Interviewer: What surface of the target does the binder cover?

Designer: A largely helical, partly hydrophobic patch on a DUF2624 domain-containing protein from Bacillaceae. It takes in the N-terminal helix, a tyrosine-bearing helix further along, and the C-terminus. The binding verdicts here all come from assessing the interfaces of predicted structures, so both structures and outcomes are computed, not measured.

Interviewer: The target sequence is MKIVQQIVNKKVNNITPKELLKYSKQYNIPITDQQAHTLVSVIRQQPVNIYNLEERRNLIKQIAQVTDRETARRVNELFQQLM

The starting binder, a nanobody numbered sequentially along its chain, is QVQLVESGGGLVQAGGSLRLSCAASGRTDSIFLAGWFRQAPGKEREIVGAIIIKLGATYYADSVRGRVTISRDYAQNTVYLQMNSLKPEDTAVYYCAADLKNGASANYDADDFEYWGQGTQVTVSS

How do they meet?

Designer: Through all three binder loops. In CDR1, Phe32 rests against target Val4. In CDR2, Ile52 and Tyr59 meet target Ile7, while Lys54 and Leu55 reach the tyrosine-bearing helix. In CDR3, Asn102 holds target Met83, and Tyr108 covers target Ile3 and Ile7. This is our first working design, against which a mutant is compared.

Interviewer: Would the L55P mutant outcompete it for the target?

Designer: No, it is predicted to lose. Binder Leu55 lies against target Val8, and its backbone hydrogen-bonds to target Tyr23. With proline, no reliable binding arrangement emerges. Proline has less reach, lacks an amide hydrogen and restricts the backbone, any of which could unsettle this part of CDR2.

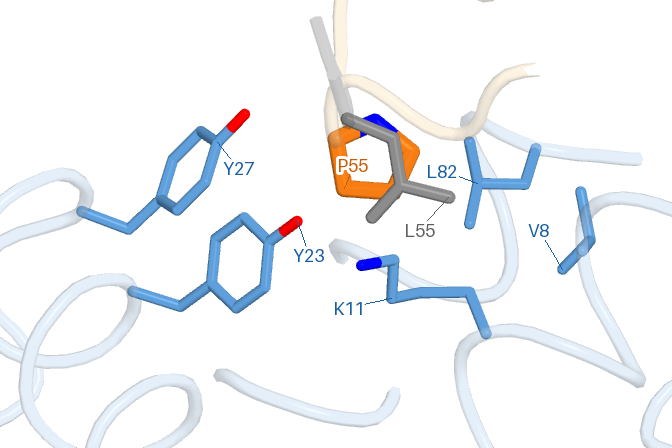
L55P laid onto the earlier design's pose near target Val8, Tyr23 and Tyr27, with the old side chain gray, the new one orange and target residues blue. Throughout, dashed lines are the polar contacts of just the one model drawn; some don't hold up in repeat predictions, and the text doesn't count them.

Interviewer: Does the mutant with K54N and L55A lose affinity?

Designer: Yes, predicted affinity falls. Binder Lys54 normally hydrogen-bonds to target Gln81 and, through its backbone, to target Tyr27. With both it and Leu55 shortened, the binder's placement becomes uncertain. Lost hydrophobic bulk at 55 is a plausible cause, but the two substitutions can't be separated.

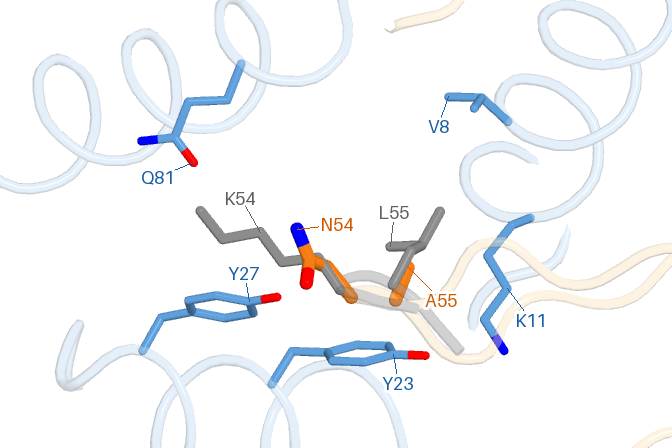
K54N and L55A near target Val8, Tyr23, Tyr27 and Gln81.

Interviewer: Do F32E and A106S together weaken the interaction?

Designer: Yes, the modelled interaction weakens. Binder Phe32 covers target Val4, while Ala106 in CDR3 only brushes target Lys2, Ile3 and Val4. The mutant has no dependable pose. A charged glutamate would be a poor partner for valine, though serine could share the blame.

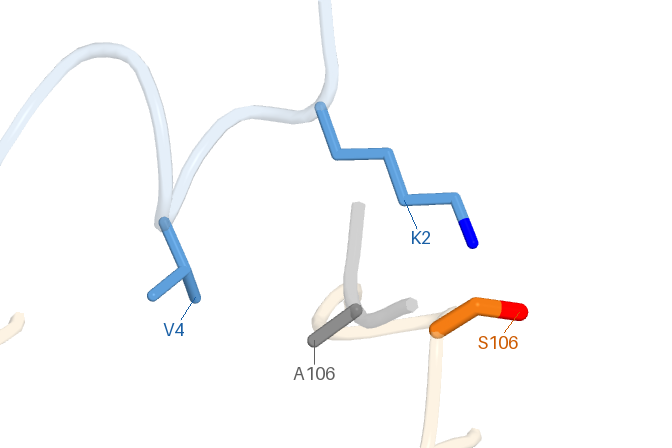
A106S laid onto the earlier design's pose beside target Lys2 and Val4.

Interviewer: Can you tell me whether I52T improves or worsens binding?

Designer: It worsens predicted binding. Binder Ile52 makes a hydrophobic contact with target Ile7, and with threonine the complex no longer comes together convincingly. Threonine keeps the branched shape but is smaller and more polar, which probably suits that greasy surface less.

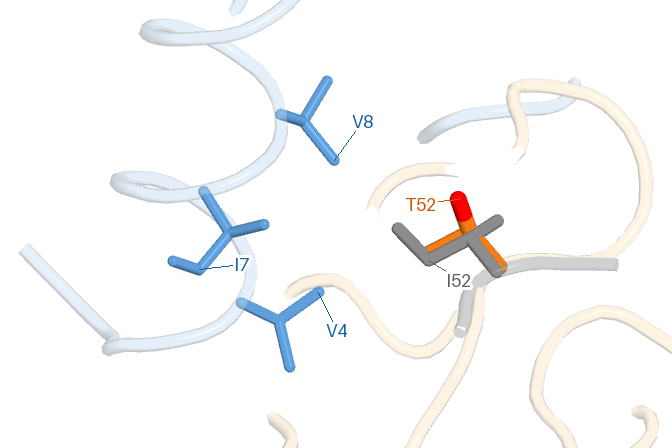
I52T near target Val4, Ile7 and Val8.

Interviewer: Would you label Y108W a gain, a loss or neutral?

Designer: Neutral, by prediction. Binder Tyr108 lies across target Ile3 and Ile7, and tryptophan keeps both while also reaching target Val4. The site seems to accept either aromatic ring, with no clear reward for the larger one. Tyrosine stays.

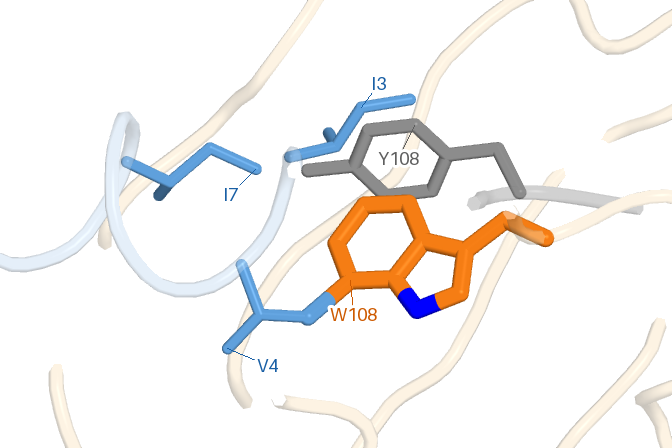
Y108W beside target Ile3, Val4 and Ile7.

Interviewer: Would K54S outcompete the working design?

Designer: Probably not; the predictions have them evenly matched. Serine gives up the lysine's hydrogen bonds to target Tyr27 and Gln81, and merely grazes target Gln26 and Tyr27. Meanwhile binder Tyr59 picks up target Ile3, which may compensate. The working design is still the starting one.

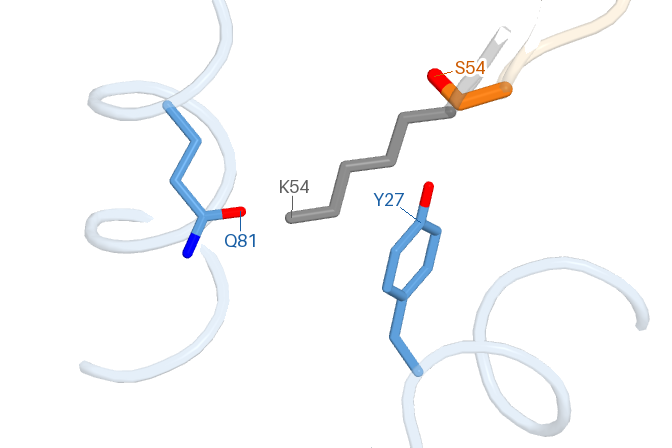
K54S near target Tyr27 and Gln81.

Interviewer: Does the A34V mutant lose affinity?

Designer: No, it gains predicted affinity and becomes the working design. Neither alanine nor valine at this CDR1 position has a lasting contact with the target. The changes appear elsewhere: binder Lys54 settles against target Gln81, Arg72 hydrogen-bonds to target Gln26, and Ala104 meets target Tyr51. The bulkier valine may support the loops from within, though that is an inference.

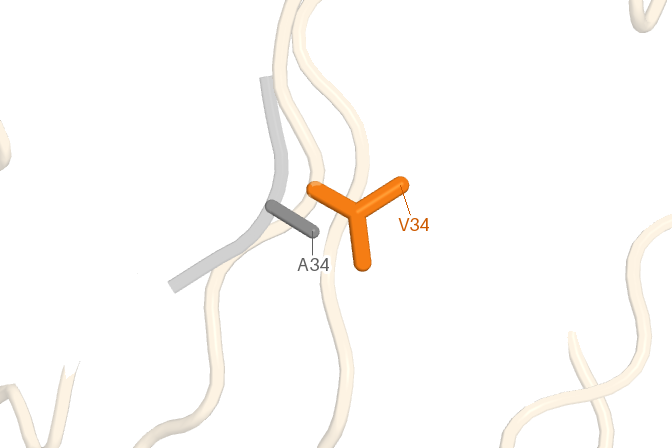
A34V, with no target residue close enough to be drawn.

Interviewer: Does Y108T weaken the interaction?

Designer: Yes, it is predicted to. In the working design, binder Tyr108 spans target Ile3, Val4 and Ile7, whereas threonine reaches only Ile3. Some contacts appear, including binder Ile52 with target Ile7, but Phe32, Lys54 and Leu55 lose their packing against target Leu82, Gln81 and Val8, respectively. A small polar side chain apparently can't replace the ring's broad face.

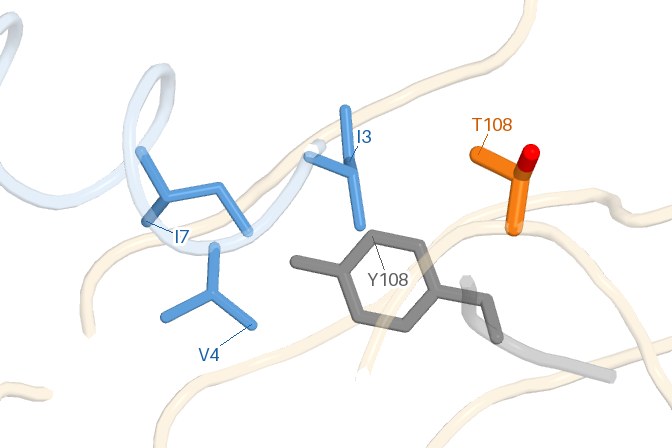
Y108T beside target Ile3, Val4 and Ile7.

Interviewer: With Val34 in place, does K54S improve or worsen binding?

Designer: It worsens it in the prediction, leaving no trustworthy pose. Here binder Lys54 lies along target Gln81 as well as making its backbone bond to target Tyr27. Serine is probably too short to supply that packing. A substitution tolerated in one design can become costly after a change elsewhere.

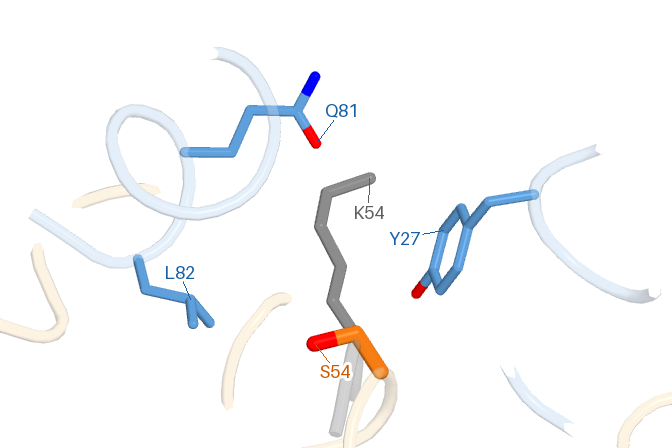
K54S near target Tyr27, Gln81 and Leu82.

Interviewer: Is N107A a gain, a loss or neutral?

Designer: A predicted loss. Binder Asn107, in CDR3, makes only glancing contact with target Lys2, yet the alanine mutant has no well-defined placement. So faint a contact doesn't explain the result. The asparagine may help shape its loop.

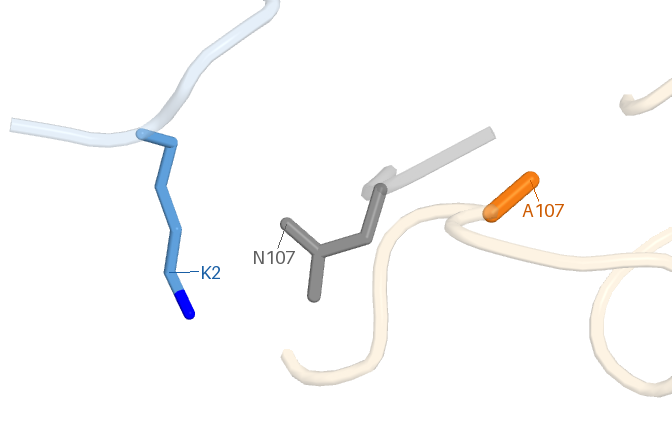
N107A laid onto the earlier design's pose near target Lys2.

Interviewer: Would A106G outcompete the working design?

Designer: Yes, by a large predicted margin. Binder Ala106 only skims target Val4, but glycine forms a backbone-to-backbone hydrogen bond with it. Its neighbours engage too: the backbone of Ala104 bonds to target Gln5, and Asn107 both nestles against target Ile3 and bonds to its backbone. Binder Tyr59 lets go of target Ile7.

Glycine has no side chain and allows more backbone angles, which probably lets CDR3 fit closely around the start of the helix, where backbone groups often lack partners. The working design now carries A34V and A106G.

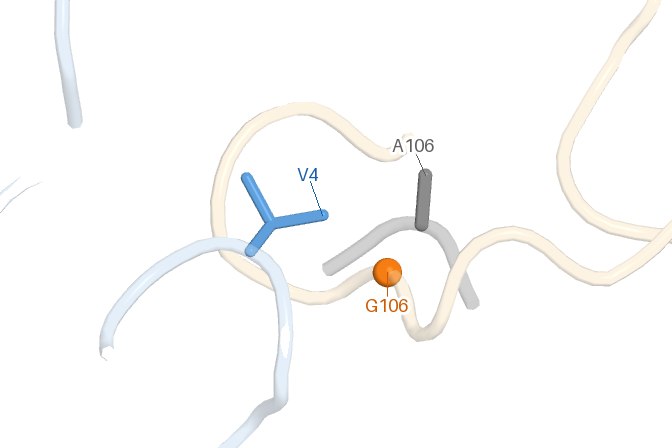
A106G beside target Val4.

Interviewer: Does the D99V mutant lose affinity?

Designer: Yes, predicted affinity drops sharply. Neither side chain at this position near the start of CDR3 holds the target. Yet binder Ala104 loses its bond to target Gln5 and its contact with target Met83, and Asn107 loses its bond to target Ile3. That suggests the aspartate keeps the loop in shape, perhaps through internal polar interactions that valine can't make.

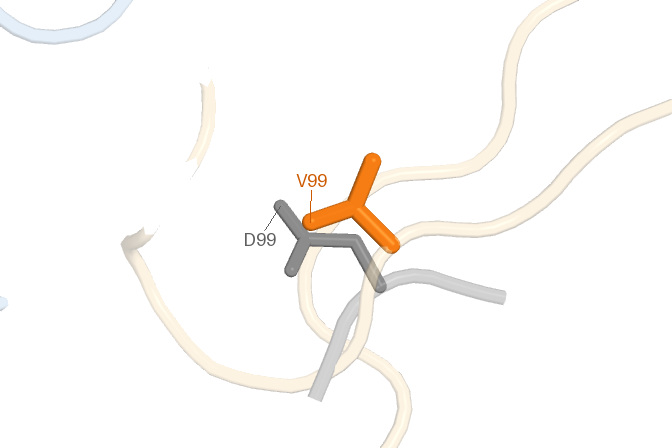
D99V, with no target residue close enough to be drawn.

Interviewer: Does S105L weaken the interaction?

Designer: Yes, the computed interaction is much weaker. Binder Ser105 just brushes target Lys2, and with leucine no credible pose remains. That light contact says little about why. A bulky hydrophobic group may fit poorly in this polar spot, between binder residues that hydrogen-bond to the helix.

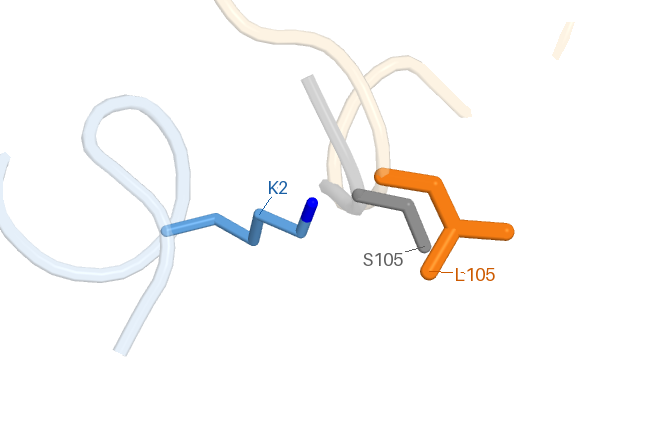
S105L near target Lys2.

Interviewer: Now that Gly106 is present, does Y108T improve or worsen binding?

Designer: It greatly worsens predicted binding. Coverage of target Ile3, Val4 and Ile7 again shrinks to Ile3, and the binder shifts. Its Ile47, Ile52 and Tyr59 find contacts on target Ile3 or Ile7, but Leu55 leaves target Val8 and Lys11, and Lys54 no longer rests on target Gln81. The ring seems to help position the whole binder.

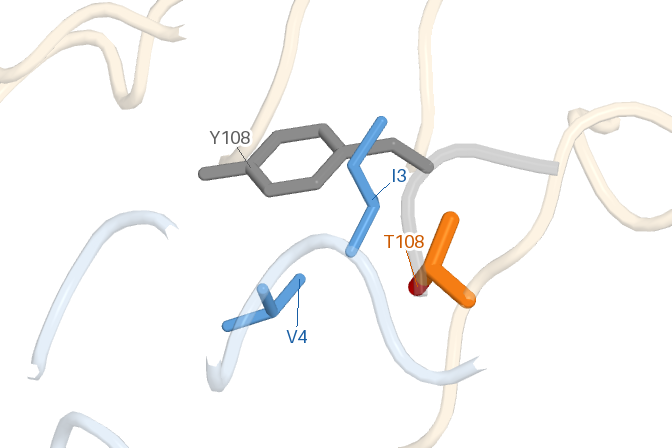
Y108T near target Ile3 and Val4, with the old binder laid onto the new pose.

Interviewer: How would you label N107A combined with Y108T?

Designer: A large predicted loss. Alanine gives up the asparagine's bond to target Ile3, and threonine trades the tyrosine's three hydrophobic partners for target Lys2. Binder Ile52 and Tyr59 gain target Ile7, but the contacts with target Gln5, Val8 and Gln81 suffer, and binder Arg65 comes near the like-charged target Lys10. Y108T alone is already very damaging, so the alanine's share is unclear.

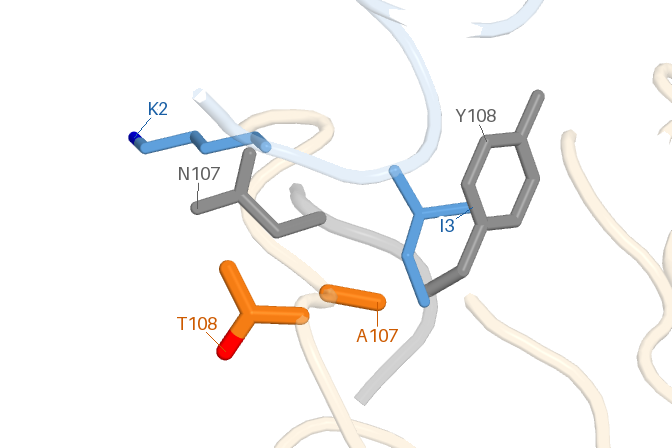
N107A and Y108T near target Lys2 and Ile3, with the old binder laid onto the new pose.

Interviewer: Would the mutant with L100E and S105N outcompete the working design?

Designer: Yes, it is expected to, and both substitutions are carried forward. Binder position 100, in CDR3, has no steady hold on the target as leucine or glutamate. Asn105 lightly touches target Gln5 as well as the Lys2 that serine brushed. Those contacts hardly explain the gain. More suitable polar residues may favor the loop's bound shape, but neither substitution can take the credit alone.

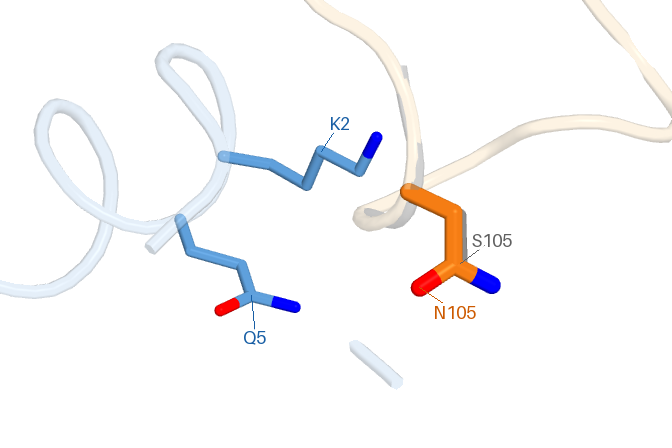
S105N near target Lys2 and Gln5.

Interviewer: Does this working design lose affinity with Y108T?

Designer: Yes, a great deal of predicted affinity. Where tyrosine covers target Ile3, Val4 and Ile7, threonine keeps no stable contact. The pose moves, bringing binder Leu33, Ile47 and Ile52 onto those residues, while Lys54, Leu55 and Ala104 lose contacts with target Gln81, Val8 and Gln5. The replacement packing apparently can't make up for the missing ring.

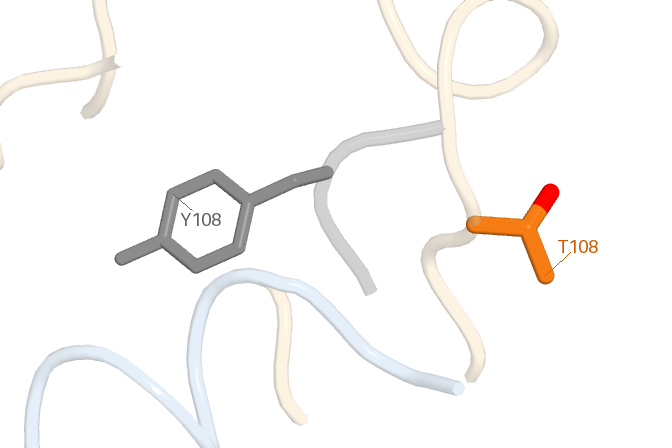
Y108T with the old binder laid onto the new pose and no target residue close enough to be drawn.

Interviewer: Do N105L and N107A together weaken the interaction?

Designer: Yes, severely in the prediction, and the binder finds no convincing position. Leucine replaces a polar residue beside target Lys2 and Gln5, while alanine removes the amide that bonds to target Ile3. Each was unfavorable alone in an earlier design, so both may contribute.

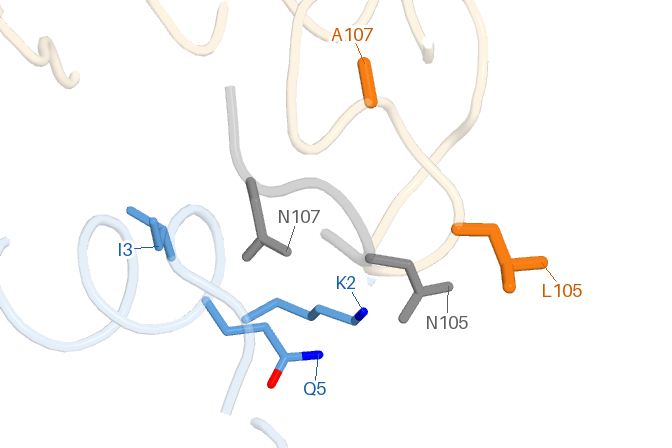
N105L and N107A laid onto the earlier design's pose near target Lys2, Ile3 and Gln5.

Interviewer: Which design comes out best overall?

Designer: The one carrying A34V, L100E, S105N and A106G. Its predicted binding is far better than the starting design's, and its interface is modelled with confidence, though whether it really binds is unknown.

Its sequence is QVQLVESGGGLVQAGGSLRLSCAASGRTDSIFLVGWFRQAPGKEREIVGAIIIKLGATYYADSVRGRVTISRDYAQNTVYLQMNSLKPEDTAVYYCAADEKNGANGNYDADDFEYWGQGTQVTVSS

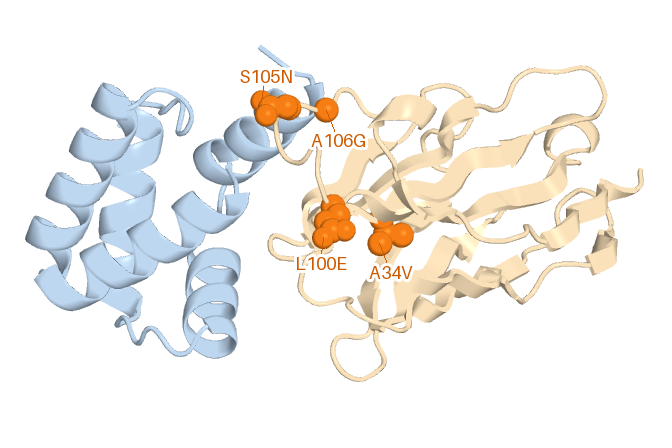
The whole final complex, with the target pale blue, the binder pale orange and side chains that differ from the start as orange spheres.

Interviewer: So what does this target want from a binder?

Designer: The predictions favor hydrophobic cover for its N-terminal helix. That means a large aromatic at binder position 108 over target Ile3, Val4 and Ile7, where tyrosine and tryptophan did equally well when compared. In the final model, binder Phe32 meets target Val4 and Leu82, Tyr59 meets target Ile7, and Leu55 sits among target Val8, Lys11, Tyr23 and Leu82. Once Val34 is present, the long Lys54 is favored beside target Gln81.

They also favor a close-fitting CDR3, with Gly106, Asn107 and the backbone of Ala104 hydrogen-bonding to target Val4, Ile3 and Gln5, respectively. Away from direct contact, they prefer binder Val34 and Asp99, along with Glu100 paired with Asn105.

They argue against threonine at binder positions 52 and 108, proline at 55, valine at 99, leucine at 105 and alanine at 107. Even a residue that scarcely meets the target may be needed to hold the loops in shape.